Target: DRTGG domain-containing protein from Erysipelotrichaceae, possibly a single domain of it.

Target sequence: MKLKQLLQLIDGTALTPYDENQEFNYVFASDLMSDVLALVQKDSDQTVLVTGLCNAQSLRTADMLDIGTVLYVRDKHVSDEDLQLAESMGLTLLATRCTMYETCGLLYGHGLKPVEKA

Starting antibody Fv, with heavy (H:) and light (L:) chains each numbered sequentially and target residues left unprefixed: VH: EVQLVESGGGLVQPGGSLRLSCAASGFKTKSESMNWVRQAPGKGLEWVSYISRRSKRIYYADSVKGRFTISRDNAKNSLYLQMNSLRAEDTAVYYCARYSIGLVGNFLYKAIEYWGQGTLVTVSS VL: DIVMTQSPLSLPVTPGEPASISCRSSQSLYLGDGYYSLDWYLQKPGQSPQLLIYLASERASGVPDRFSGSGSGTDFTLKISRVEAEDVGVYYCMQNLYRITFGQGTRLEIK

Computed backbone of the complex, before any changes:
């Protein structure tokens, strides 16, 4: 699924510069960053991290795991400091007003897969 | 036990090149983010370079950008720093360092918990 | 880059007395939920650095409880409640929010 299609599906916005042709095959959704570290071991460059944890910790976790795209649910506000941090790390930040369950249901129902086990 | 052993330091002339190696044991480099940190004689610590777990994110200090290249060879469980166009100000002890990841409540921390003993690079005529 | 400024740069201390080291960052190091991306290291003479404090206030494994860290926003403090001879060395604060930067170091000495 291309980023443009993903944004249309979830009624989302990009908070940072983005490549609308970036492709994704996987989603991992969690507010628990320890699970992200433990379970996102492969194909992190094709994975969208879906989270409600809107702070520097989710950005640092994505950066450490080579996850290039973070999607914040429930229309969370991202501070100017965190936007600058994301840009310096080369991360793509997205937002949706959808809840976690809605977001996951839409993405799964349209072909994005759970991350493969390591 | 986790161990990091640097090698490849020595005396080199300005404009020369060196390749530093860091042999890791007690963990697999393919699973960890790695750093080079240096310390000029009698001076403070200076971060040099970072490489992510999958080598997709590589960062350099501005003072070394374009001259130094960080890399890893996971088959040899080793980290490297290729240093080109060396200058007198690059004279330092170079440390190989690994992030550790731990948990405080629901939050992960990362910190440089494991350091090698360092290897001295001297850039002098 | 985030600039880290330590004070004092030299700290002579009588054994058994407290010591306090300040660190200030050029921007907030806040991570969320009361945590800050500020670490403290000790480099003893002739040794590699060792981690003392992470997340501004959490002691690393094996670090004595006479060491404590505090602070918020941009202002952080390392305290040693009773300095011992083995505490001699250079103390560095470090941010790891974005690209590591270190403070200049504080040399703690027994007078």
């Amino acid at each position: 699924m291309k980023l443009k299609q993903l944004l249309q599906l979830i009624d989302g916005t990009a908070l940072t510069p983005y490549d609308e042709n970036q492709e994704f095959n996987y989603v991992f959704a969690s507010d628990l960053m320890s699970d992200v570290l433990a379970l996102v071991q492969k194909d992190s460059d094709q994975t969208v991290l879906v989270t409600g944890l809107c702070n520097a910790q989710s950005l640092r976790t994505a950066d450490m795991l080579d996850i290039g795209t973070v999607l914040y649910v429930r229309d969370k506000h991202v501070s100017d400091e965190d936007l600058q941090l994301a840009e310096s790390m080369g991360l793509t930040l997205l937002a949706t007003r959808c809840t976690m369950y809605e977001t996951c249901g839409l993405l799964y129902g349209h072909g994005l897969k759970p991350v493969e086990k390591a | 036990e986790v161990q990091l052993v640097e090698s490849g330091g020595g005396l080199v002339q300005p404009g020369g090149s060196l390749r530093l190696s860091c042999a890791a044991s007690g963990f697999k480099t393919k699973s960890e983010s790695m750093n080079w940190v240096r310390q000029a004689p009698g001076k403070g610590l200076e971060w040099v370079s970072y490489i992510s777990r999958r080598s997709k994110r590589i960062y350099y200090a501005d003072s070394v950008k374009g001259r130094f290249t960080i890399s890893r060879d996971n088959a040899k469980n080793s980290l490297y720093l290729q240093m080109n166009s060396l200058r007198a100000e690059d004279t330092a002890v170079y440390y190989c360092a690994r992030y550790s990841i731990g948990l405080v409540g629901n939050f992960l921390y990362k910190a440089i918990e494991y350091w090698g003993q360092g290897t001295l690079v001297t850039v002098s005529s | 880059d985030i600039v880290m400024t330590q004070s004092p740069l030299s700290l002579p201390v009588t054994p058994g007395e407290p010591a306090s080291i300040s660190c200030r960052s050029s921007q907030s190091l806040y991570l969320g939920d009361g945590y800050y991306s500020l670490d403290w290291y000790l480099q003893k003479p002739g040794q590699s650095p060792q981690l003392l404090i992470y997340l501004a206030s959490e002691r690393a494994s094996g670090v004595p409880d006479r060491f404590s860290g505090s602070g918020s926003g941009t202002d952080f403090t390392l305290k040693i409640s009773r300095v011992e001879a083995e505490d001699v060395g250079v103390y560095y604060c470090m941010q790891n929010l974005y690209r590591i930067t270190f403070g200049q170091g504080t040399r703690l000495e027994i007078k």

All structures and binding effects here, however plausible, are computed predictions rather than measurements.

## Trial 1

The replacements are K to N at position H:56 (CDR-H2) and L to V at position L:97 (CDR-L3). In the starting design, the first reference, H:K56 rests against D66 and L:L97 against L85.

Predicted binding is severely impaired, and the reference stays. The complex cannot be modelled with confidence, so there are no new contacts to interpret and neither replacement can be singled out.

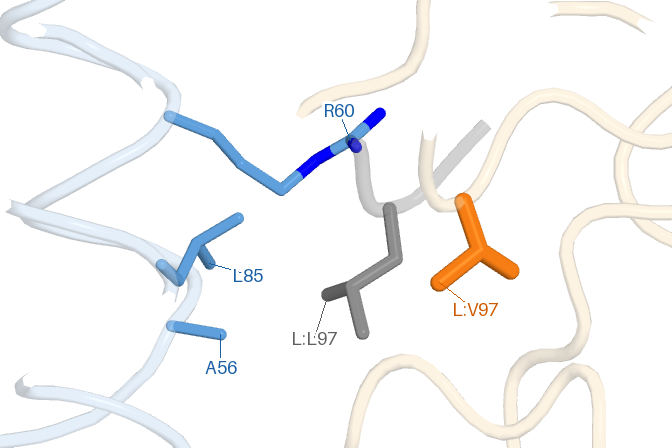
L to V at position L:97 near A56, R60 and L85, with the old side chain gray, the new one orange and target residues blue. Each close-up shows one of several predicted models, with close polar atoms joined by dashes; the discussion ignores those that don't recur across predictions.

## Trial 2

The replacements are R to T at position H:54 (CDR-H2) and L to V at position H:108 (CDR-H3). H:R54 lies against D66 and hydrogen-bonds to it through the backbone. H:L108 covers helical M33, S34 and L37, with a backbone hydrogen bond to Q57.

This variant has higher predicted affinity and becomes the reference. Both positions keep their contacts, and H:T54 adds a side-chain hydrogen bond to D66. Elsewhere, H:R53 bonds to the V40 backbone and L:L31 forms a hydrogen bond with Q57 between their main chains, while H:K56 leaves D66. The short hydroxyl may suit D66, and valine seems sufficient for the largely nonpolar patch, but their contributions cannot be separated.

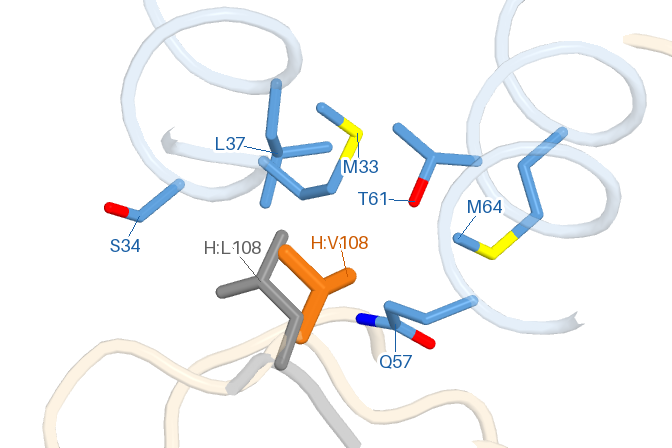
L to V at position H:108, with M33, S34, L37, Q57, T61 and M64.

## Trial 3

The replacements are R to V at position H:53 (CDR-H2) and F to K at position H:107 (CDR-H3). H:R53 contacts L65 and bonds to the V40 backbone, while H:F107 leans on Q57.

The pair is predicted to fall far short of the reference and is dropped. H:V53 only grazes M64 and D66, and H:K107 scarcely reaches Q57. H:K110 gains a salt bridge to D63, but the H:Y59–D63 and L:L31–Q57 hydrogen bonds disappear. Loosening both loops at once may explain the loss.

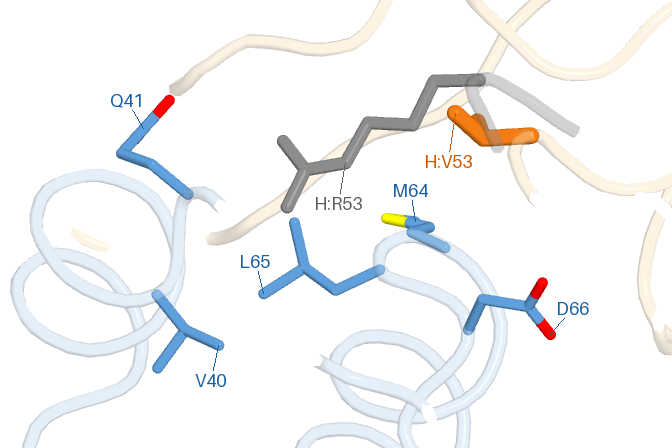
R to V at position H:53, with V40, Q41, M64, L65 and D66.

## Trial 4

The replacement is N to D at position H:106, in CDR-H3, where the asparagine touches L32 in a target loop.

With aspartate installed, the design is expected to be a better binder, and it becomes the reference. H:D106 touches L32 just as before. The change adds negative charge at nearly constant size, but the contacts do not explain the gain.

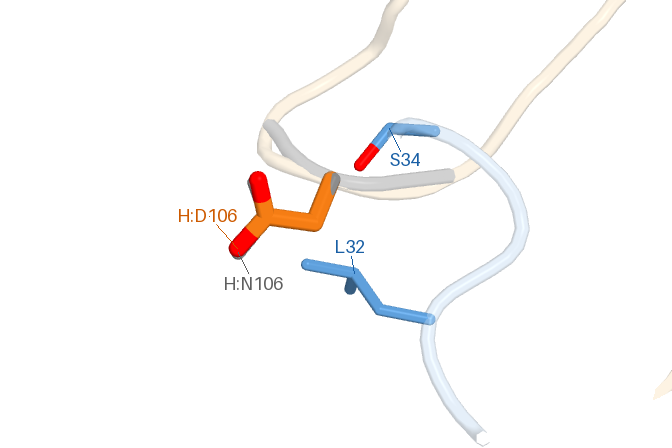
N to D at position H:106, with L32 and S34.

## Trial 5

The replacement is R to Q at position H:53. In the current reference, this arginine only brushes L37, Q41, M64, L65 and D66.

Glutamine is predicted to be unfavorable for binding and is not kept. It contacts L65 and bonds to the M64 backbone, and H:V108 reaches M64, but L:N96 loses its hydrogen bond to R60. That loss may outweigh the local gains. Arginine's charge may also help near acidic D66, since both variants that remove it fare worse.

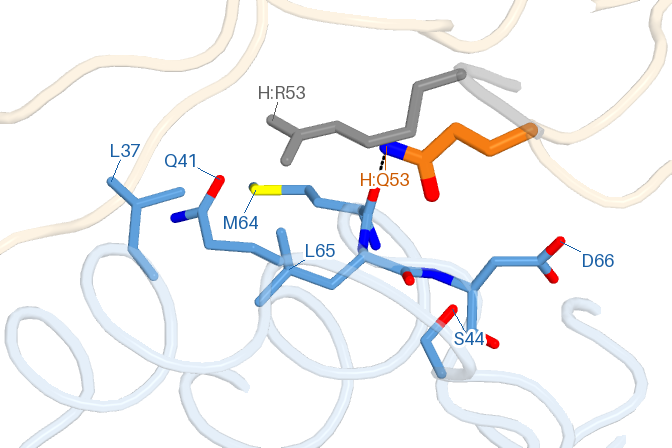
R to Q at position H:53, with L37, Q41, S44, M64, L65 and D66.

## Trial 6

The replacements are T to Y at position H:54 and I to D at position H:101 (CDR-H3). H:T54 holds D66 through both backbone and side chain, and H:I101 sits against L37 and M64.

Modelled binding is impaired, so the reference stands. H:Y54 gives up the side-chain bond to D66 for one to the Q41 backbone. H:D101 remains against L37 and M64, where a carboxylate probably pays a price for shedding water. The H:Y59–D63, L:L31–Q57 and L:N96–R60 hydrogen bonds are also lost. Either replacement could be responsible.

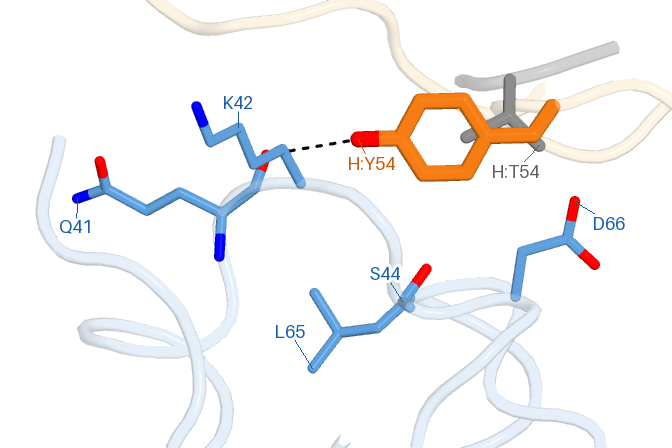
T to Y at position H:54, with Q41, K42, S44, L65 and D66.

## Trial 7

The replacement is F to V at position H:107, whose ring lies against Q57.

Predicted affinity is similar to that of the reference, which keeps its phenylalanine. H:V107 still meets Q57. H:D106 gains a hydrogen bond to S34, and H:V108 trades S34 for M64. A smaller nonpolar side chain apparently suffices here.

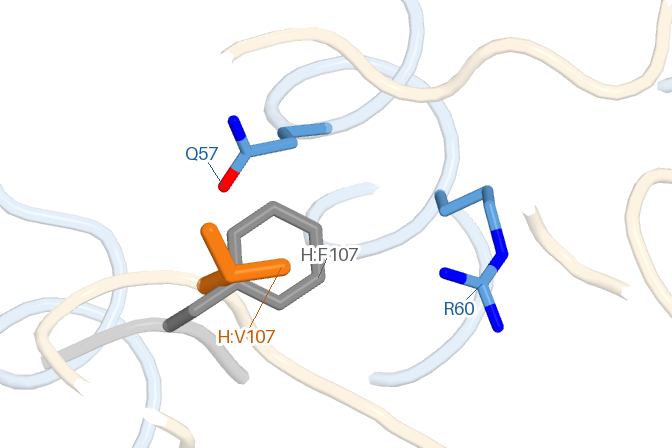
F to V at position H:107, with Q57 and R60.

## Trial 8

The replacement is R to G at position H:57, in CDR-H2. The arginine contacts D63 and D66, forms a salt bridge with D63 and bonds to the M89 backbone.

The variant roughly matches the reference in predicted binding and is not adopted. All those side-chain contacts vanish, along with the backbone bond from H:T54 to D66 and the H:Y59–M89 bond. H:G57 instead bonds to D66 through its own backbone, which may compensate. Even a well-connected charged residue can contribute little overall.

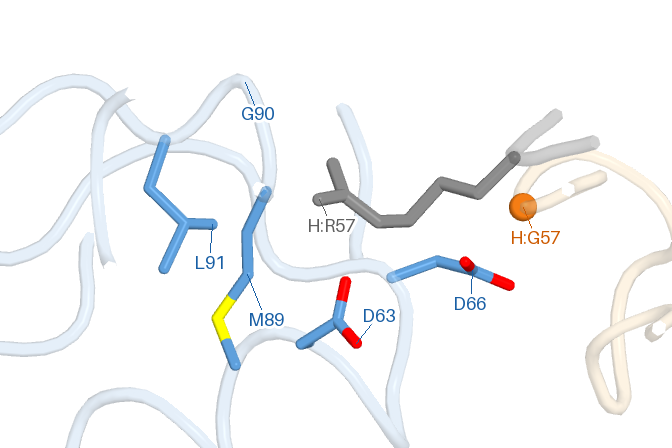
R to G at position H:57, with D63, D66, M89, G90 and L91.

## Trial 9

The replacements are K to R at position H:56 and Y to K at position L:98 (CDR-L3). H:K56 now forms a salt bridge with D45, and L:Y98 covers helical L85 and S88.

With both installed, the design is expected to be a far poorer binder and is discarded. H:R56 pairs with D66 instead, L:K98 makes no lasting contact, and H:Y59 loses its bonds to D63 and M89. Removing the ring from the helix is a plausible cause, though the shifted salt bridge may contribute.

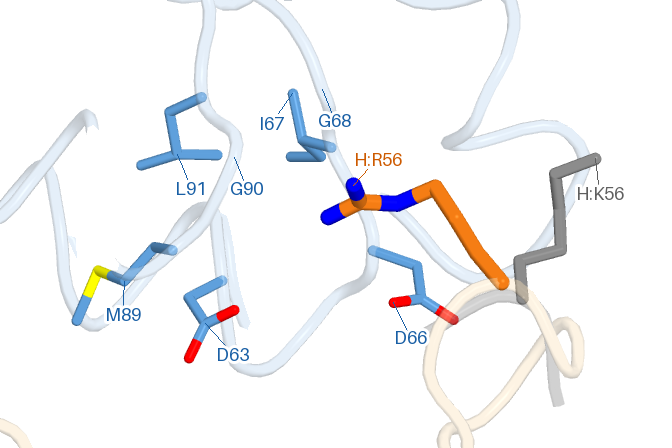
K to R at position H:56, with D63, D66, I67, G68, M89, G90 and L91.

## Trial 10

The replacements are R to Y at position H:57 and L to Y at position L:31 (CDR-L1). H:R57 engages D63, D66 and M89. L:L31 lies against R60 and shares its main-chain hydrogen bond with Q57.

The combination is strongly unfavorable for predicted binding and is not kept. H:Y57 retains D66 and M89 but leaves D63, while L:Y31 bonds through its backbone to R60 rather than Q57. The H:K56–D45 and H:Y59–D63 links break. Since glycine is tolerated at H:57, losing arginine's salt bridge is probably not the whole cause. Added bulk at either site may shift the fit.

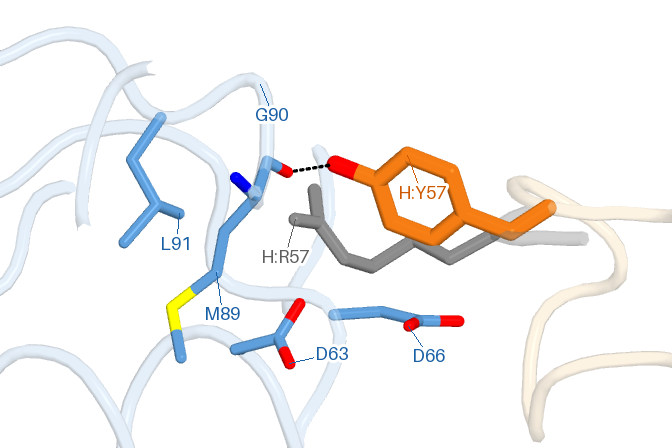
R to Y at position H:57, with D63, D66, M89, G90 and L91.

## Trial 11

The replacements are Y to K at position L:30 and L to E at position L:31, both in CDR-L1. L:Y30 just skims A56, while L:L31 engages Q57 and R60.

Predicted binding is impaired, and the reference holds. L:K30 finds no stable partner. L:E31 forms a salt bridge with R60, and H:K110 another with D63, but the L:31–Q57 and H:Y59–D63 hydrogen bonds are lost. The new charge pairs apparently fail to make up for this, although the effects of the two replacements cannot be separated.

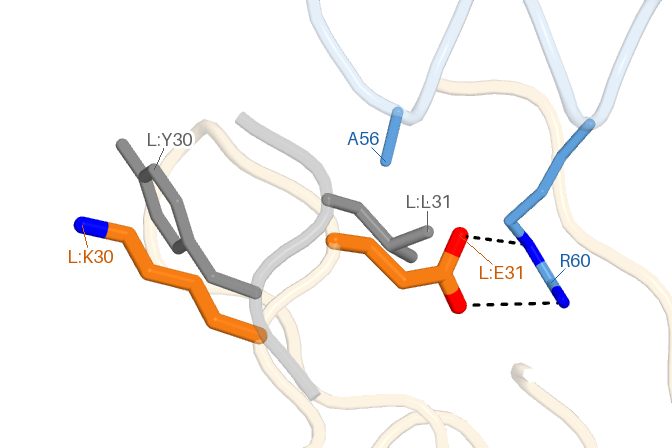
L to E at position L:31 and Y to K at position L:30, with A56 and R60.

## Trial 12

The replacement is L to H at position L:31 alone, again changing the leucine that meets Q57 and R60.

Predicted affinity is much lower than that of the reference, so leucine stays. L:H31 hydrogen-bonds to R60, but the Q57 bond, the H:Y59–D63 bond and the H:K110 contact with R60 all go. Tyrosine, glutamate and histidine variants each lose the Q57 bond, suggesting that leucine's shape lets this loop seat against the helix.

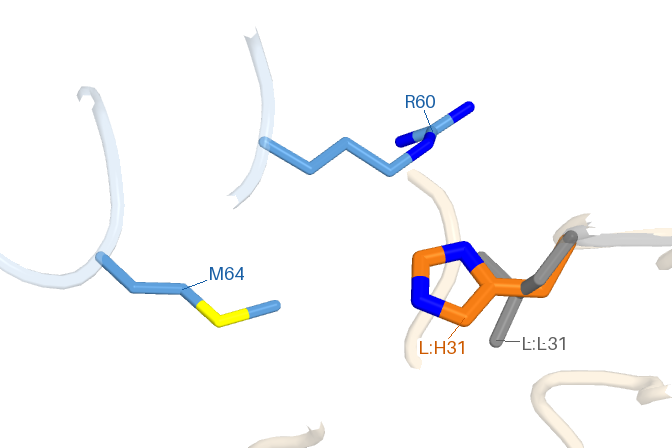
L to H at position L:31, with R60 and M64 and the old binder superimposed on the new pose.

## Trial 13

The replacement is K to R at position H:110, in CDR-H3, where the lysine lies against R60 and M64.

The variant is predicted to outperform the reference and takes its place. H:R110 keeps both contacts, despite sitting near the like charge of R60. Its flat guanidinium group may stack better against these side chains, though no new contact confirms this.

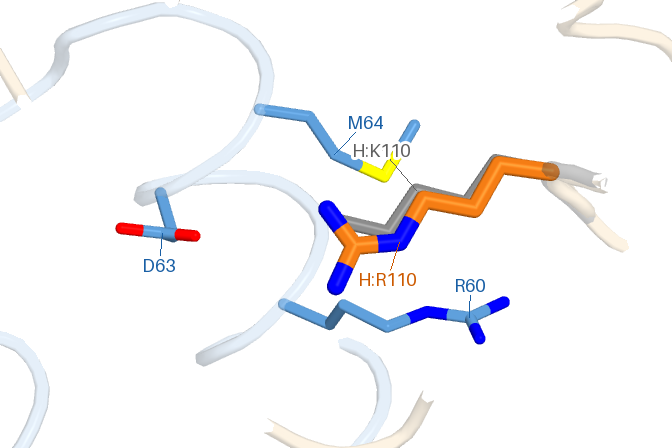
K to R at position H:110, with R60, D63 and M64.

## Trial 14

The replacement is Y to F at position H:109, a CDR-H3 residue in only marginal contact with R60.

With phenylalanine installed, the design is expected to bind about equally well, and the reference is unchanged. H:F109 is just as peripheral, so the hydroxyl seems to matter little.

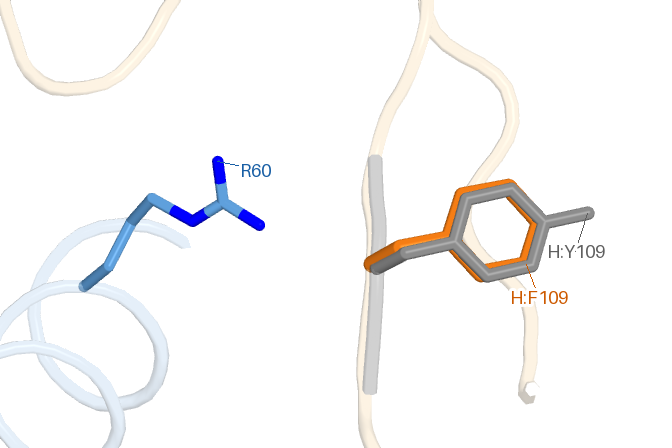
Y to F at position H:109, with R60.

## Final design

The best design comes from trial 13. It carries R to T at position H:54, N to D at H:106, L to V at H:108 and K to R at H:110. It is predicted to bind far better than the start, with a confidently modelled interface.

Final sequence: VH: EVQLVESGGGLVQPGGSLRLSCAASGFKTKSESMNWVRQAPGKGLEWVSYISRTSKRIYYADSVKGRFTISRDNAKNSLYLQMNSLRAEDTAVYYCARYSIGLVGDFVYRAIEYWGQGTLVTVSS VL: DIVMTQSPLSLPVTPGEPASISCRSSQSLYLGDGYYSLDWYLQKPGQSPQLLIYLASERASGVPDRFSGSGSGTDFTLKISRVEAEDVGVYYCMQNLYRITFGQGTRLEIK

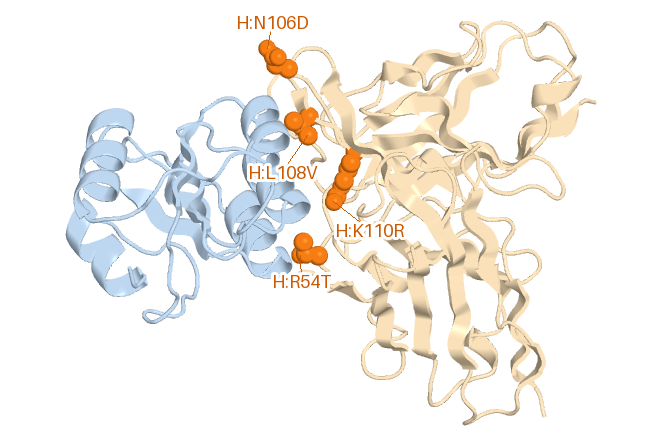
The whole final complex, with the target pale blue, the binder pale orange and side chains that differ from the start as orange spheres.

## What the predictions favor

On the helical surface formed by M33, S34, L37 and M64, the predictions favor aliphatic side chains, as in H:I101, H:L103 and H:V108. Aspartate is preferred to asparagine at H:106, beside L32. Around Q57 and R60, they favor leucine at L:31, arginine at H:110 and a hydrogen bond from L:N96, with either phenylalanine or valine at H:107.

The acidic D63 and D66 are best served by hydroxyl donors: H:S52 and H:T54 for D66, and H:Y59 for D63. Every variant seen to lose the H:Y59–D63 bond has weaker predicted binding. Arginine is preferred at H:53 but dispensable at H:57. H:K56 near D45, and L:L97 and L:Y98 on the L85 helix, are worth keeping, though they are tested only in pairs.

The predictions argue against rings or charge at L:31 and, less certainly, against charge at the nonpolar contacts H:101, H:107 and L:98. A new salt bridge or hydrogen bond is a poor trade when established bonds to Q57, R60 or D63 are lost with it.